Interviewer: The target is the sulfur reduction protein DsrE from Pseudomonadota: MRLCLLINPTDHWQHAVKYAHQLAMATEDKHQLIGVFFYGTAANIITDSQEQSKWQSLAKTPLYICRTMMDDFKLSDESLEQAFTVIGMAPWIGLMEQADRIVEII

The starting nanobody, numbered sequentially rather than by an antibody scheme, is: QVQLVESGGGLVQAGDSLRLACAASGITVSYVAVGWFRQAPGKEREYIARINFIGDNTYYADSVKGRYTISRDNAKNTAYLQMNSLKPEDTANYYCAANWNGKYLESEDDVDYWGQGTQVTVSS

Structure prediction before any mutation:
Amino acid sequence: MRLCLLINPTDHWQHAVKYAHQLAMATEDKHQLIGVFFYGTAANIITDSQEQSKWQSLAKTPLYICRTMMDDFKLSDESLEQAFTVIGMAPWIGLMEQADRIVEII
Amino acid sequence: QVQLVESGGGLVQAGDSLRLACAASGITVSYVAVGWFRQAPGKEREYIARINFIGDNTYYADSVKGRYTISRDNAKNTAYLQMNSLKPEDTANYYCAANWNGKYLESEDDVDYWGQGTQVTVSS
């Protein structure tokens, strides 16, 4: 089953991102994780080197940070780990259309 | 249910051109990285070309750089490998490969889906 994770926090972004990491680790061997999208305040992972380091265990999973949220929050990608890629909404929407399931993590 | 089907192989003479096609079903070719590998008799598979999903970045092995061009036709859900100035040492079975992570199709260990292969034979 092809799976996308959409991380779109409604509260503290760190809680949603940490939960998403646990979920991604638990599903990686059972399902094909074709994209993880750090949307809304989850884009702040770009400023958190410790959290980025945890996600290195999923470096071959496509890890995407929303360009629009980066721009809106005035975030810099100067220290972004190589495992992450900044993309826009159009490529992400296209990728979601290829998934069997989309799980939104709030 | 994902299939990659190569076509366009055959016997050609040195200096000829040939275009291989990789028709995809069960995935959309524009949302994956697509690569080409080749395997000559008795040799390990060689990674020769890639086109990434994001940024349309390409890679070519030194052995084919300047002679081969990888491309996609999204309307046909097909990737292509244009091979020009073919040499006898290009004789191999050519495999299409795909991977969901657009930046990490760099070796056969990264491949999510393989084609069956198409034979290219270049005579002198």

All structures and binding outcomes here are predictions, with no measurements behind them.

The first candidate combines I54V, D112A and Y113M. What do the original residues touch?

Designer: In the binder's CDR2, Ile54 rests against target Tyr64 and Ile87. In CDR3, Tyr113 hydrogen-bonds to target Gln32, which Asp112 only grazes. The candidate comes out behind the starting design in the prediction and has no reliable pose. Reduced packing and a missing hydroxyl could both contribute, but the edits cannot be separated.

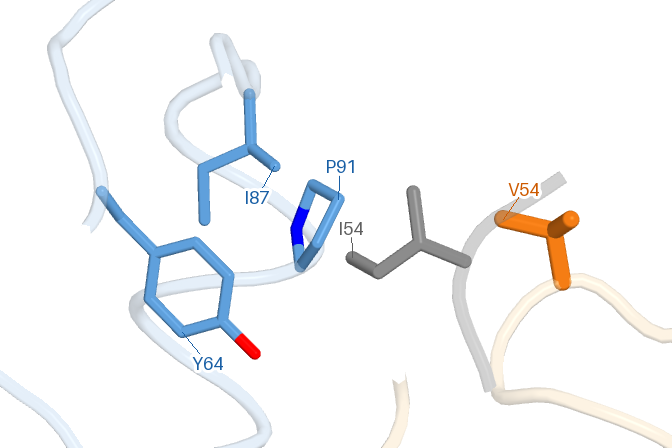
I54V overlaid on the earlier design's pose, with the old side chain gray, the new one orange, and target Tyr64, Ile87 and Pro91 blue. Only one of the repeated predictions is pictured each time, with dashes for its possible hydrogen bonds; some don't hold up in repeat predictions, and the text doesn't count them.

Interviewer: What about F53I alone?

Designer: Phe53, in CDR2, lightly touches target Tyr64 and Pro91. The edit is expected to reduce affinity sharply, so the starting design stays. No convincing complex emerges, suggesting that a flat ring suits this spot better than a branched aliphatic chain, even though its contacts look modest.

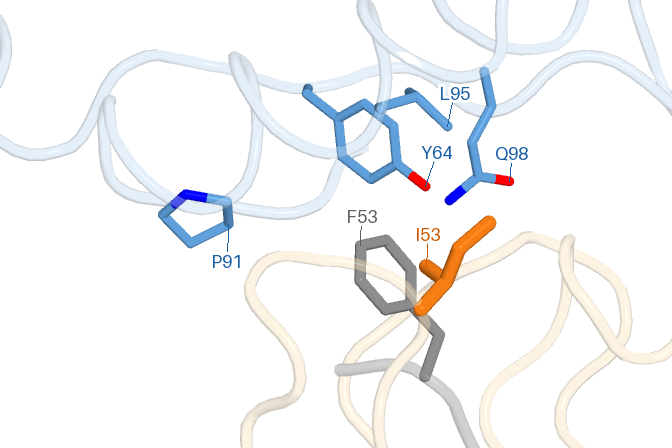
F53I beside target Tyr64, Pro91, Leu95 and Gln98.

Interviewer: How does D110W fare?

Designer: Asp110, in CDR3, forms a salt bridge with target Lys60. Tryptophan comes out ahead in the prediction, making this the running best. It packs against target Ala59 and Lys60. Lysine has a long hydrocarbon stem, and covering that and the neighboring alanine may be worth more than a charge pair competing with water.

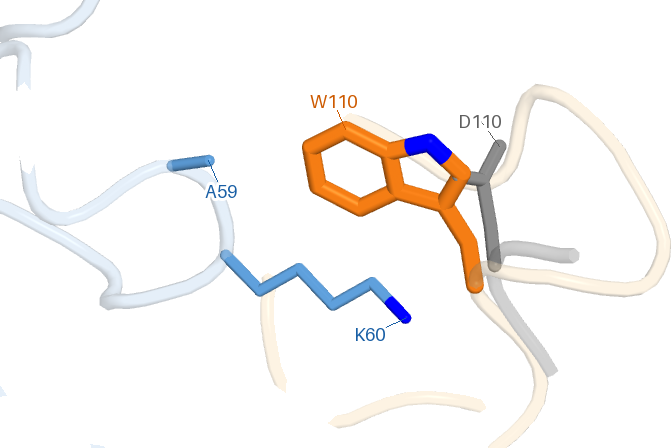
D110W with target Ala59 and Lys60.

Interviewer: Next come D56G, K103P and W110D together.

Designer: Asp56 in CDR2 has no lasting target contact. In CDR3, Lys103 hydrogen-bonds to the backbone of target Gln82, and Trp110 covers target Ala59 and Lys60. This candidate falls far behind in the prediction and is dropped. Its pose is uncertain. It undoes the previous gain, and proline may also distort CDR3, though no single edit can take the blame.

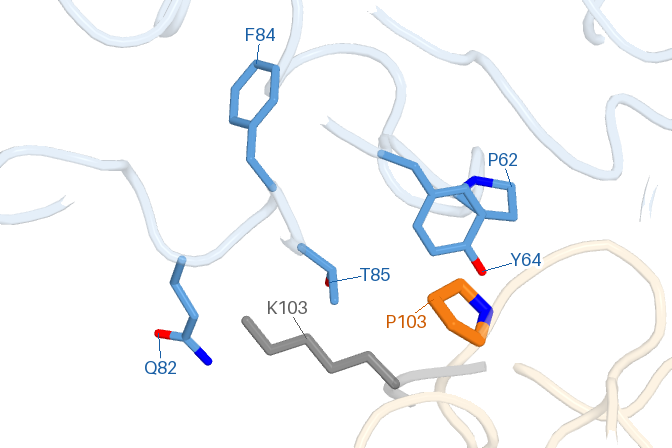
K103P overlaid on the earlier pose, with target Pro62, Tyr64, Gln82, Phe84 and Thr85.

Interviewer: And K103S by itself?

Designer: That replaces the same lysine, with its bond to the target's Gln82 backbone. A large reduction in affinity is expected, so Lys103 stays. The variant has no dependable binding mode. Serine can donate a hydrogen bond, but it is probably too short to reach where lysine does.

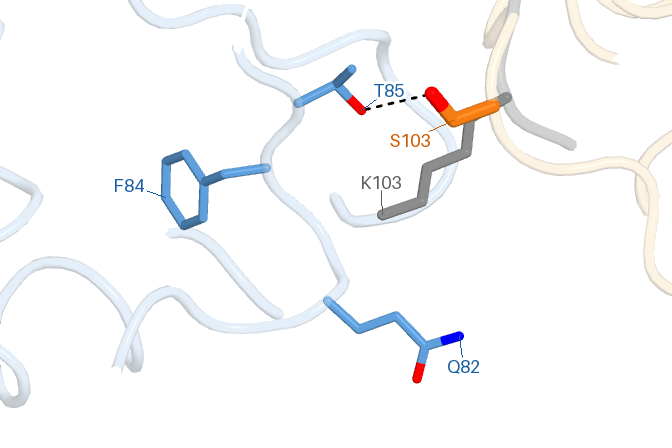
K103S near target Gln82, Phe84 and Thr85.

Interviewer: What happens with I27T?

Designer: Ile27, in CDR1, only brushes target Arg2 and Gln98. The prediction puts threonine far behind the running best, with no trustworthy pose. Such faint contacts do not explain the loss. Perhaps isoleucine supports the loop's shape in a way that a smaller, polar residue cannot.

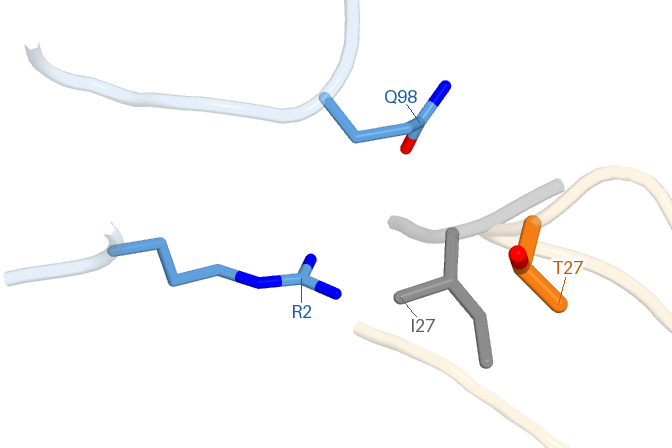
I27T with target Arg2 and Gln98.

Interviewer: The next candidate carries Y31L, I54L and N101S.

Designer: In the running best, CDR1's Tyr31 lies against target Gly94, Leu95 and Gln98. Binder Ile54 meets target Thr85 and Ile87, and CDR3's Asn101 sits on target Pro62. The combination is expected to reduce affinity and is not kept.

Leu31 retains target Gly94 and Leu95 but loses Gln98. Leu54 just grazes target Thr85, as Ser101 does Lys60 and Pro62. Binder Phe53 gains packing with target Tyr64, Thr85 and Ile87, apparently too little to offset three loosened contacts.

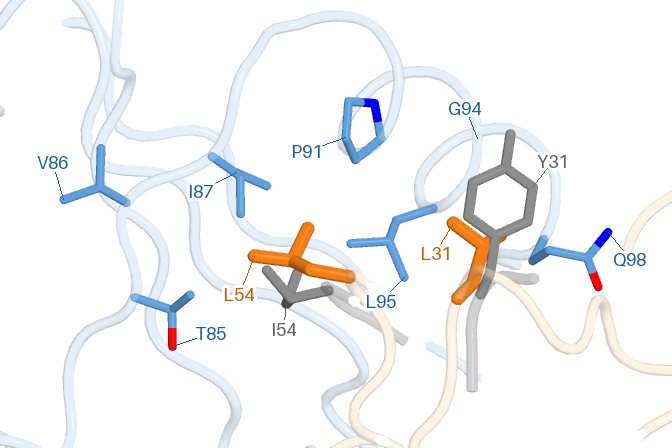
Y31L and I54L among target residues including Thr85, Ile87, Gly94, Leu95 and Gln98.

Interviewer: What about T28S, D112K and Y113Q?

Designer: Thr28 in CDR1 hydrogen-bonds to target Gln98 through both backbone and side chain, while binder Asp112 and Tyr113 both bond to target Gln32. The candidate comes out far behind in the prediction, leaving the running best unchanged. It cannot be placed with confidence. Disturbed hydrogen bonds, or a new positive charge near target Arg2 and Lys60, are possible causes.

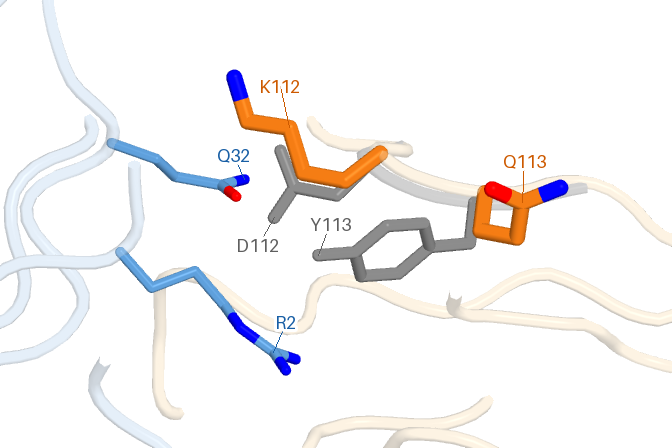
Y113Q and D112K overlaid on the earlier pose, with target Arg2 and Gln32.

Interviewer: How do F53W, Y104V and W110F do together?

Designer: Binder Phe53 rests on target Pro91, and Trp110 on target Ala59 and Lys60. Tyr104, in CDR3, packs against target Gln82 and bonds to its backbone. These edits are expected to enhance affinity, and all three enter the running best.

Trp53 reaches target Leu95 as well as Pro91, and Phe110 keeps both of its predecessor's partners. Val104 only skims target Ala59, while binder Lys103 now packs against target Gln82. The larger ring at 53 plausibly covers more of the target's hydrophobic helix surface, but the credit belongs to the set.

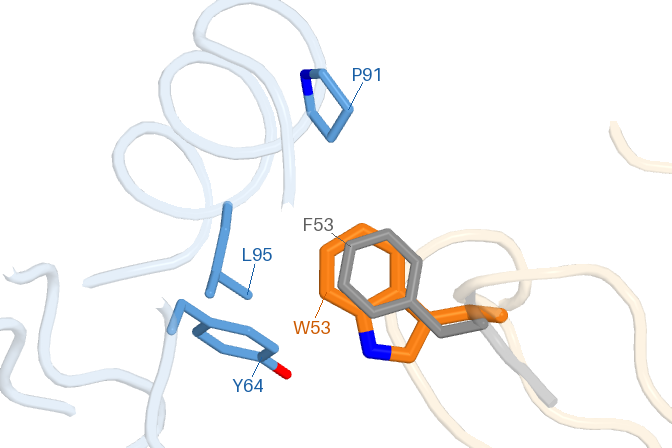
F53W beside target Tyr64, Pro91 and Leu95.

Interviewer: D56G now appears on its own.

Designer: Binder Asp56 still has no steady partner on the target. Glycine comes out ahead in the prediction and is carried forward. It makes no steady contact either, but binder Ile54 gains packing with target Tyr64 and Asp112 gains a salt bridge to target Lys60, while binder Trp100 loses its hydrogen bond to target Gln32. Glycine may let CDR2 settle differently. The same edit was part of an earlier losing trio, so a group's result can hide a useful member.

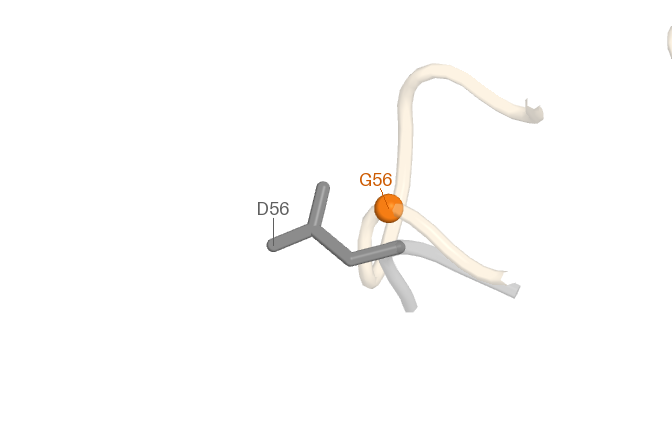
D56G, with no target residue close enough to be drawn.

Interviewer: And its neighbor, N57S?

Designer: Asn57 in CDR2 also lacks a persistent target contact. The edit is expected to reduce affinity, so asparagine remains. Ser57 finds no partner either. Binder Asp109 gains a backbone hydrogen bond to target Lys60, but Asn101 loses its bond to the target's Ala59 backbone and its packing with Lys60 and Thr61. The effect seems indirect, possibly a shift in how CDR3 sits.

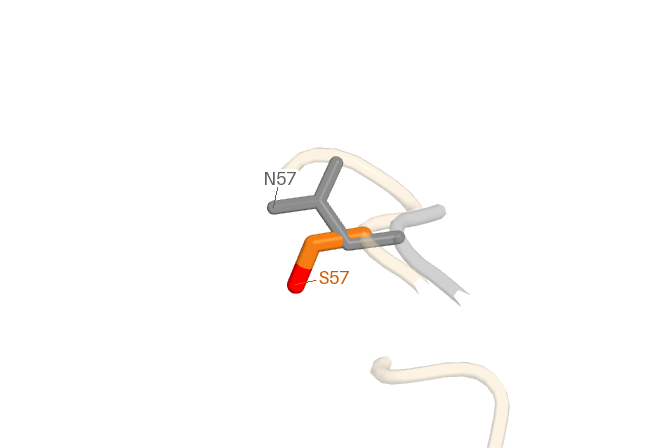
N57S, with no target residue near enough to show.

Interviewer: What does N99D do?

Designer: Asn99 lies in CDR3, without a steady target contact. In the prediction, aspartate lands far behind the running best. It does not engage the target either, and binder Asn101 loses its bonds to the backbones of target Ala59 and Thr61, along with its packing on Lys60. The added charge may unsettle the loop that positions Asn101.

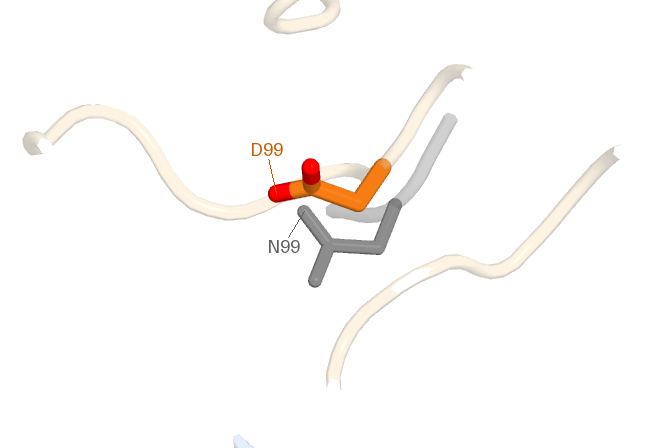
N99D, with no target residue within drawing range.

Interviewer: Next are T28K, W53Y and W100Q.

Designer: Binder Thr28 bonds to target Gln98, and Trp53 bonds to target Tyr64 while covering Pro91 and Leu95. CDR3's Trp100 nestles among target Arg2, Gln32, Ile34, Leu95 and Gln98. The set is expected to reduce affinity greatly and is discarded. No credible pose remains. Losing Trp100's broad ring is a natural suspect, although the other edits also alter interface residues.

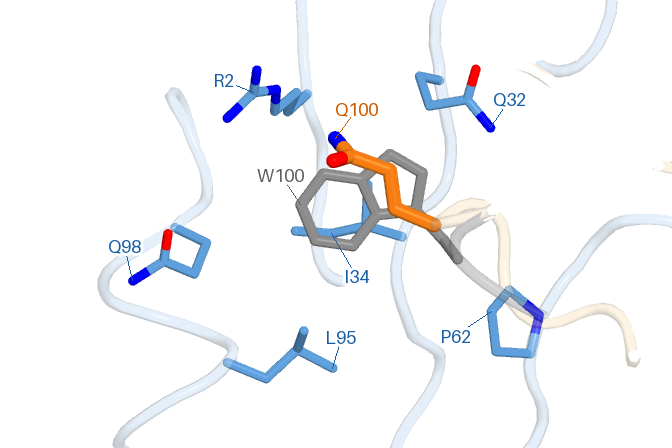
W100Q overlaid on the earlier pose, with target Arg2, Gln32, Ile34, Pro62, Leu95 and Gln98.

Interviewer: How about Y31I?

Designer: Binder Tyr31 lies along the target helix at Gly94, Leu95 and Gln98. Isoleucine comes out far behind in the prediction, so tyrosine stays. Ile31 keeps only the Gln98 contact, though binder Trp100 regains its bond to target Gln32. Glycine leaves a flat patch on a helix, which a ring probably covers better than a branched chain. Leucine's narrower coverage earlier fits that reading.

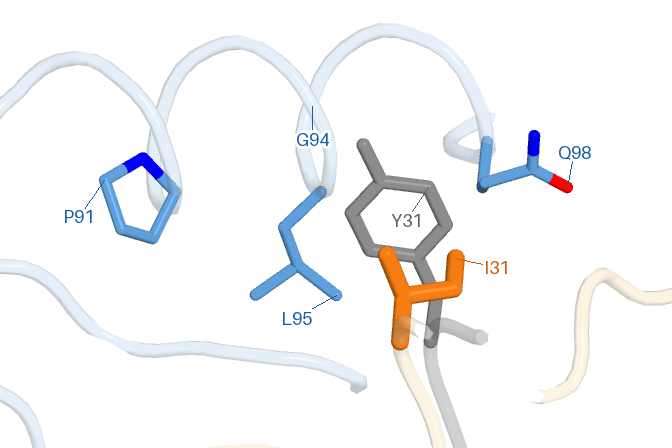
Y31I with target Pro91, Gly94, Leu95 and Gln98.

Interviewer: What follows from F110P?

Designer: Binder Phe110 lies against target Ala59 and Lys60. Proline is expected to reduce affinity steeply and is not adopted. It retains only Lys60. Binder Ile54 picks up target Thr85, but Asn101 again loses its bonds to the target's Ala59 and Thr61 backbones and its packing with Lys60. Proline offers less surface and restricts the backbone, so it likely disturbs CDR3 beyond its own position.

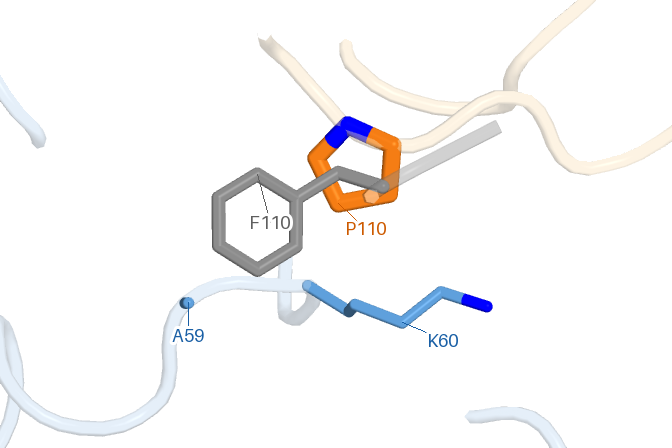
F110P beside target Ala59 and Lys60.

Interviewer: And W53F, V104Y and D112Q together?

Designer: Binder Trp53 bonds to target Tyr64 and covers Pro91 and Leu95, while Val104 skims target Ala59. Binder Asp112 hydrogen-bonds to target Gln32 and pairs with Lys60. This candidate comes out behind the running best in the prediction.

Phe53 packs against the same three residues without the hydrogen bond, Tyr104 merely brushes target Ala59, and Gln112 barely reaches target Gln32. New bonds from binder Trp100 to target Gln32, and from binder Asp109's backbone to target Lys60, apparently do not make up for the lost polar contacts.

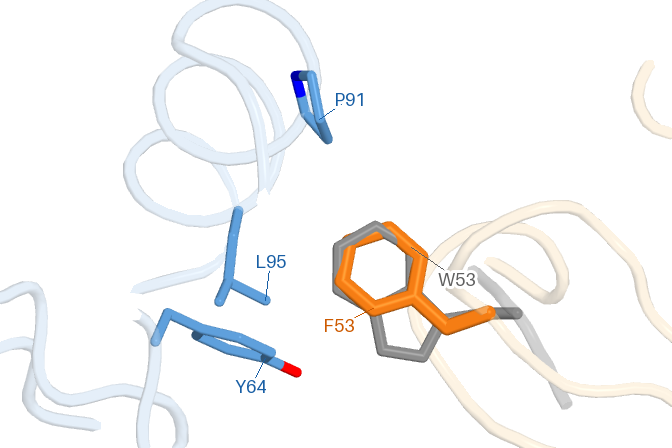
W53F with target Tyr64, Pro91 and Leu95.

Interviewer: Which design is best overall?

Designer: The one carrying F53W, D56G, Y104V and D110F relative to the start. It comes out far ahead of the starting design in the prediction, with a confidently modelled interface. Its sequence is: QVQLVESGGGLVQAGDSLRLACAASGITVSYVAVGWFRQAPGKEREYIARINWIGGNTYYADSVKGRYTISRDNAKNTAYLQMNSLKPEDTANYYCAANWNGKVLESEDFVDYWGQGTQVTVSS

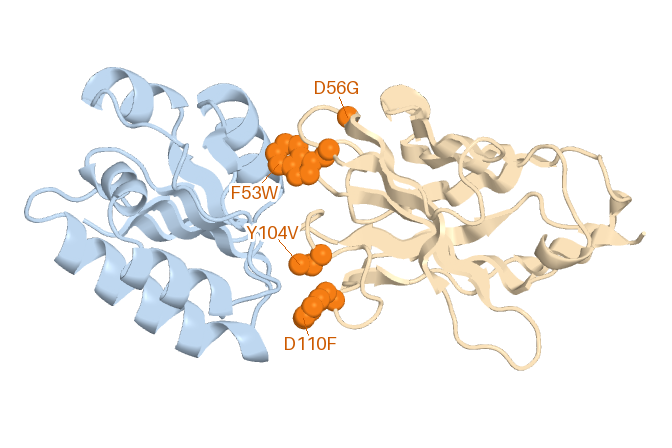
The whole final complex, with the target pale blue, the binder pale orange, and side chains that differ from the start as orange spheres.

Interviewer: What does this target want from a binder?

Designer: The predictions favor aromatic rings around the target helix spanning Pro91 to Gln98. Binder Tyr31, Trp53 and Trp100 supply them, with Trp100 also reaching target Arg2, Gln32 and Ile34. They favor another ring at binder position 110, over target Ala59 and Lys60, and hydrophobic Ile54 against target Tyr64 and Ile87.

Polar contacts complete the modelled interface. The binder's Gly26 backbone bonds to target Arg2, Thr28 to target Gln98, and Asn101 to the target backbone at Ala59 and Thr61. Long Lys103 reaches the target's Gln82 backbone, and acidic Asp112 engages target Gln32 and Lys60. Preferences at binder positions 28, 54, 100, 101 and 112 are less certain, because those change only in groups.

The predictions disfavor isoleucine in place of the rings at 31 and 53, a short side chain at 103, and proline at 110. They also favor Ile27, Gly56, Asn57 and Asn99, binder residues that touch the target little or not at all but may shape the loops that do.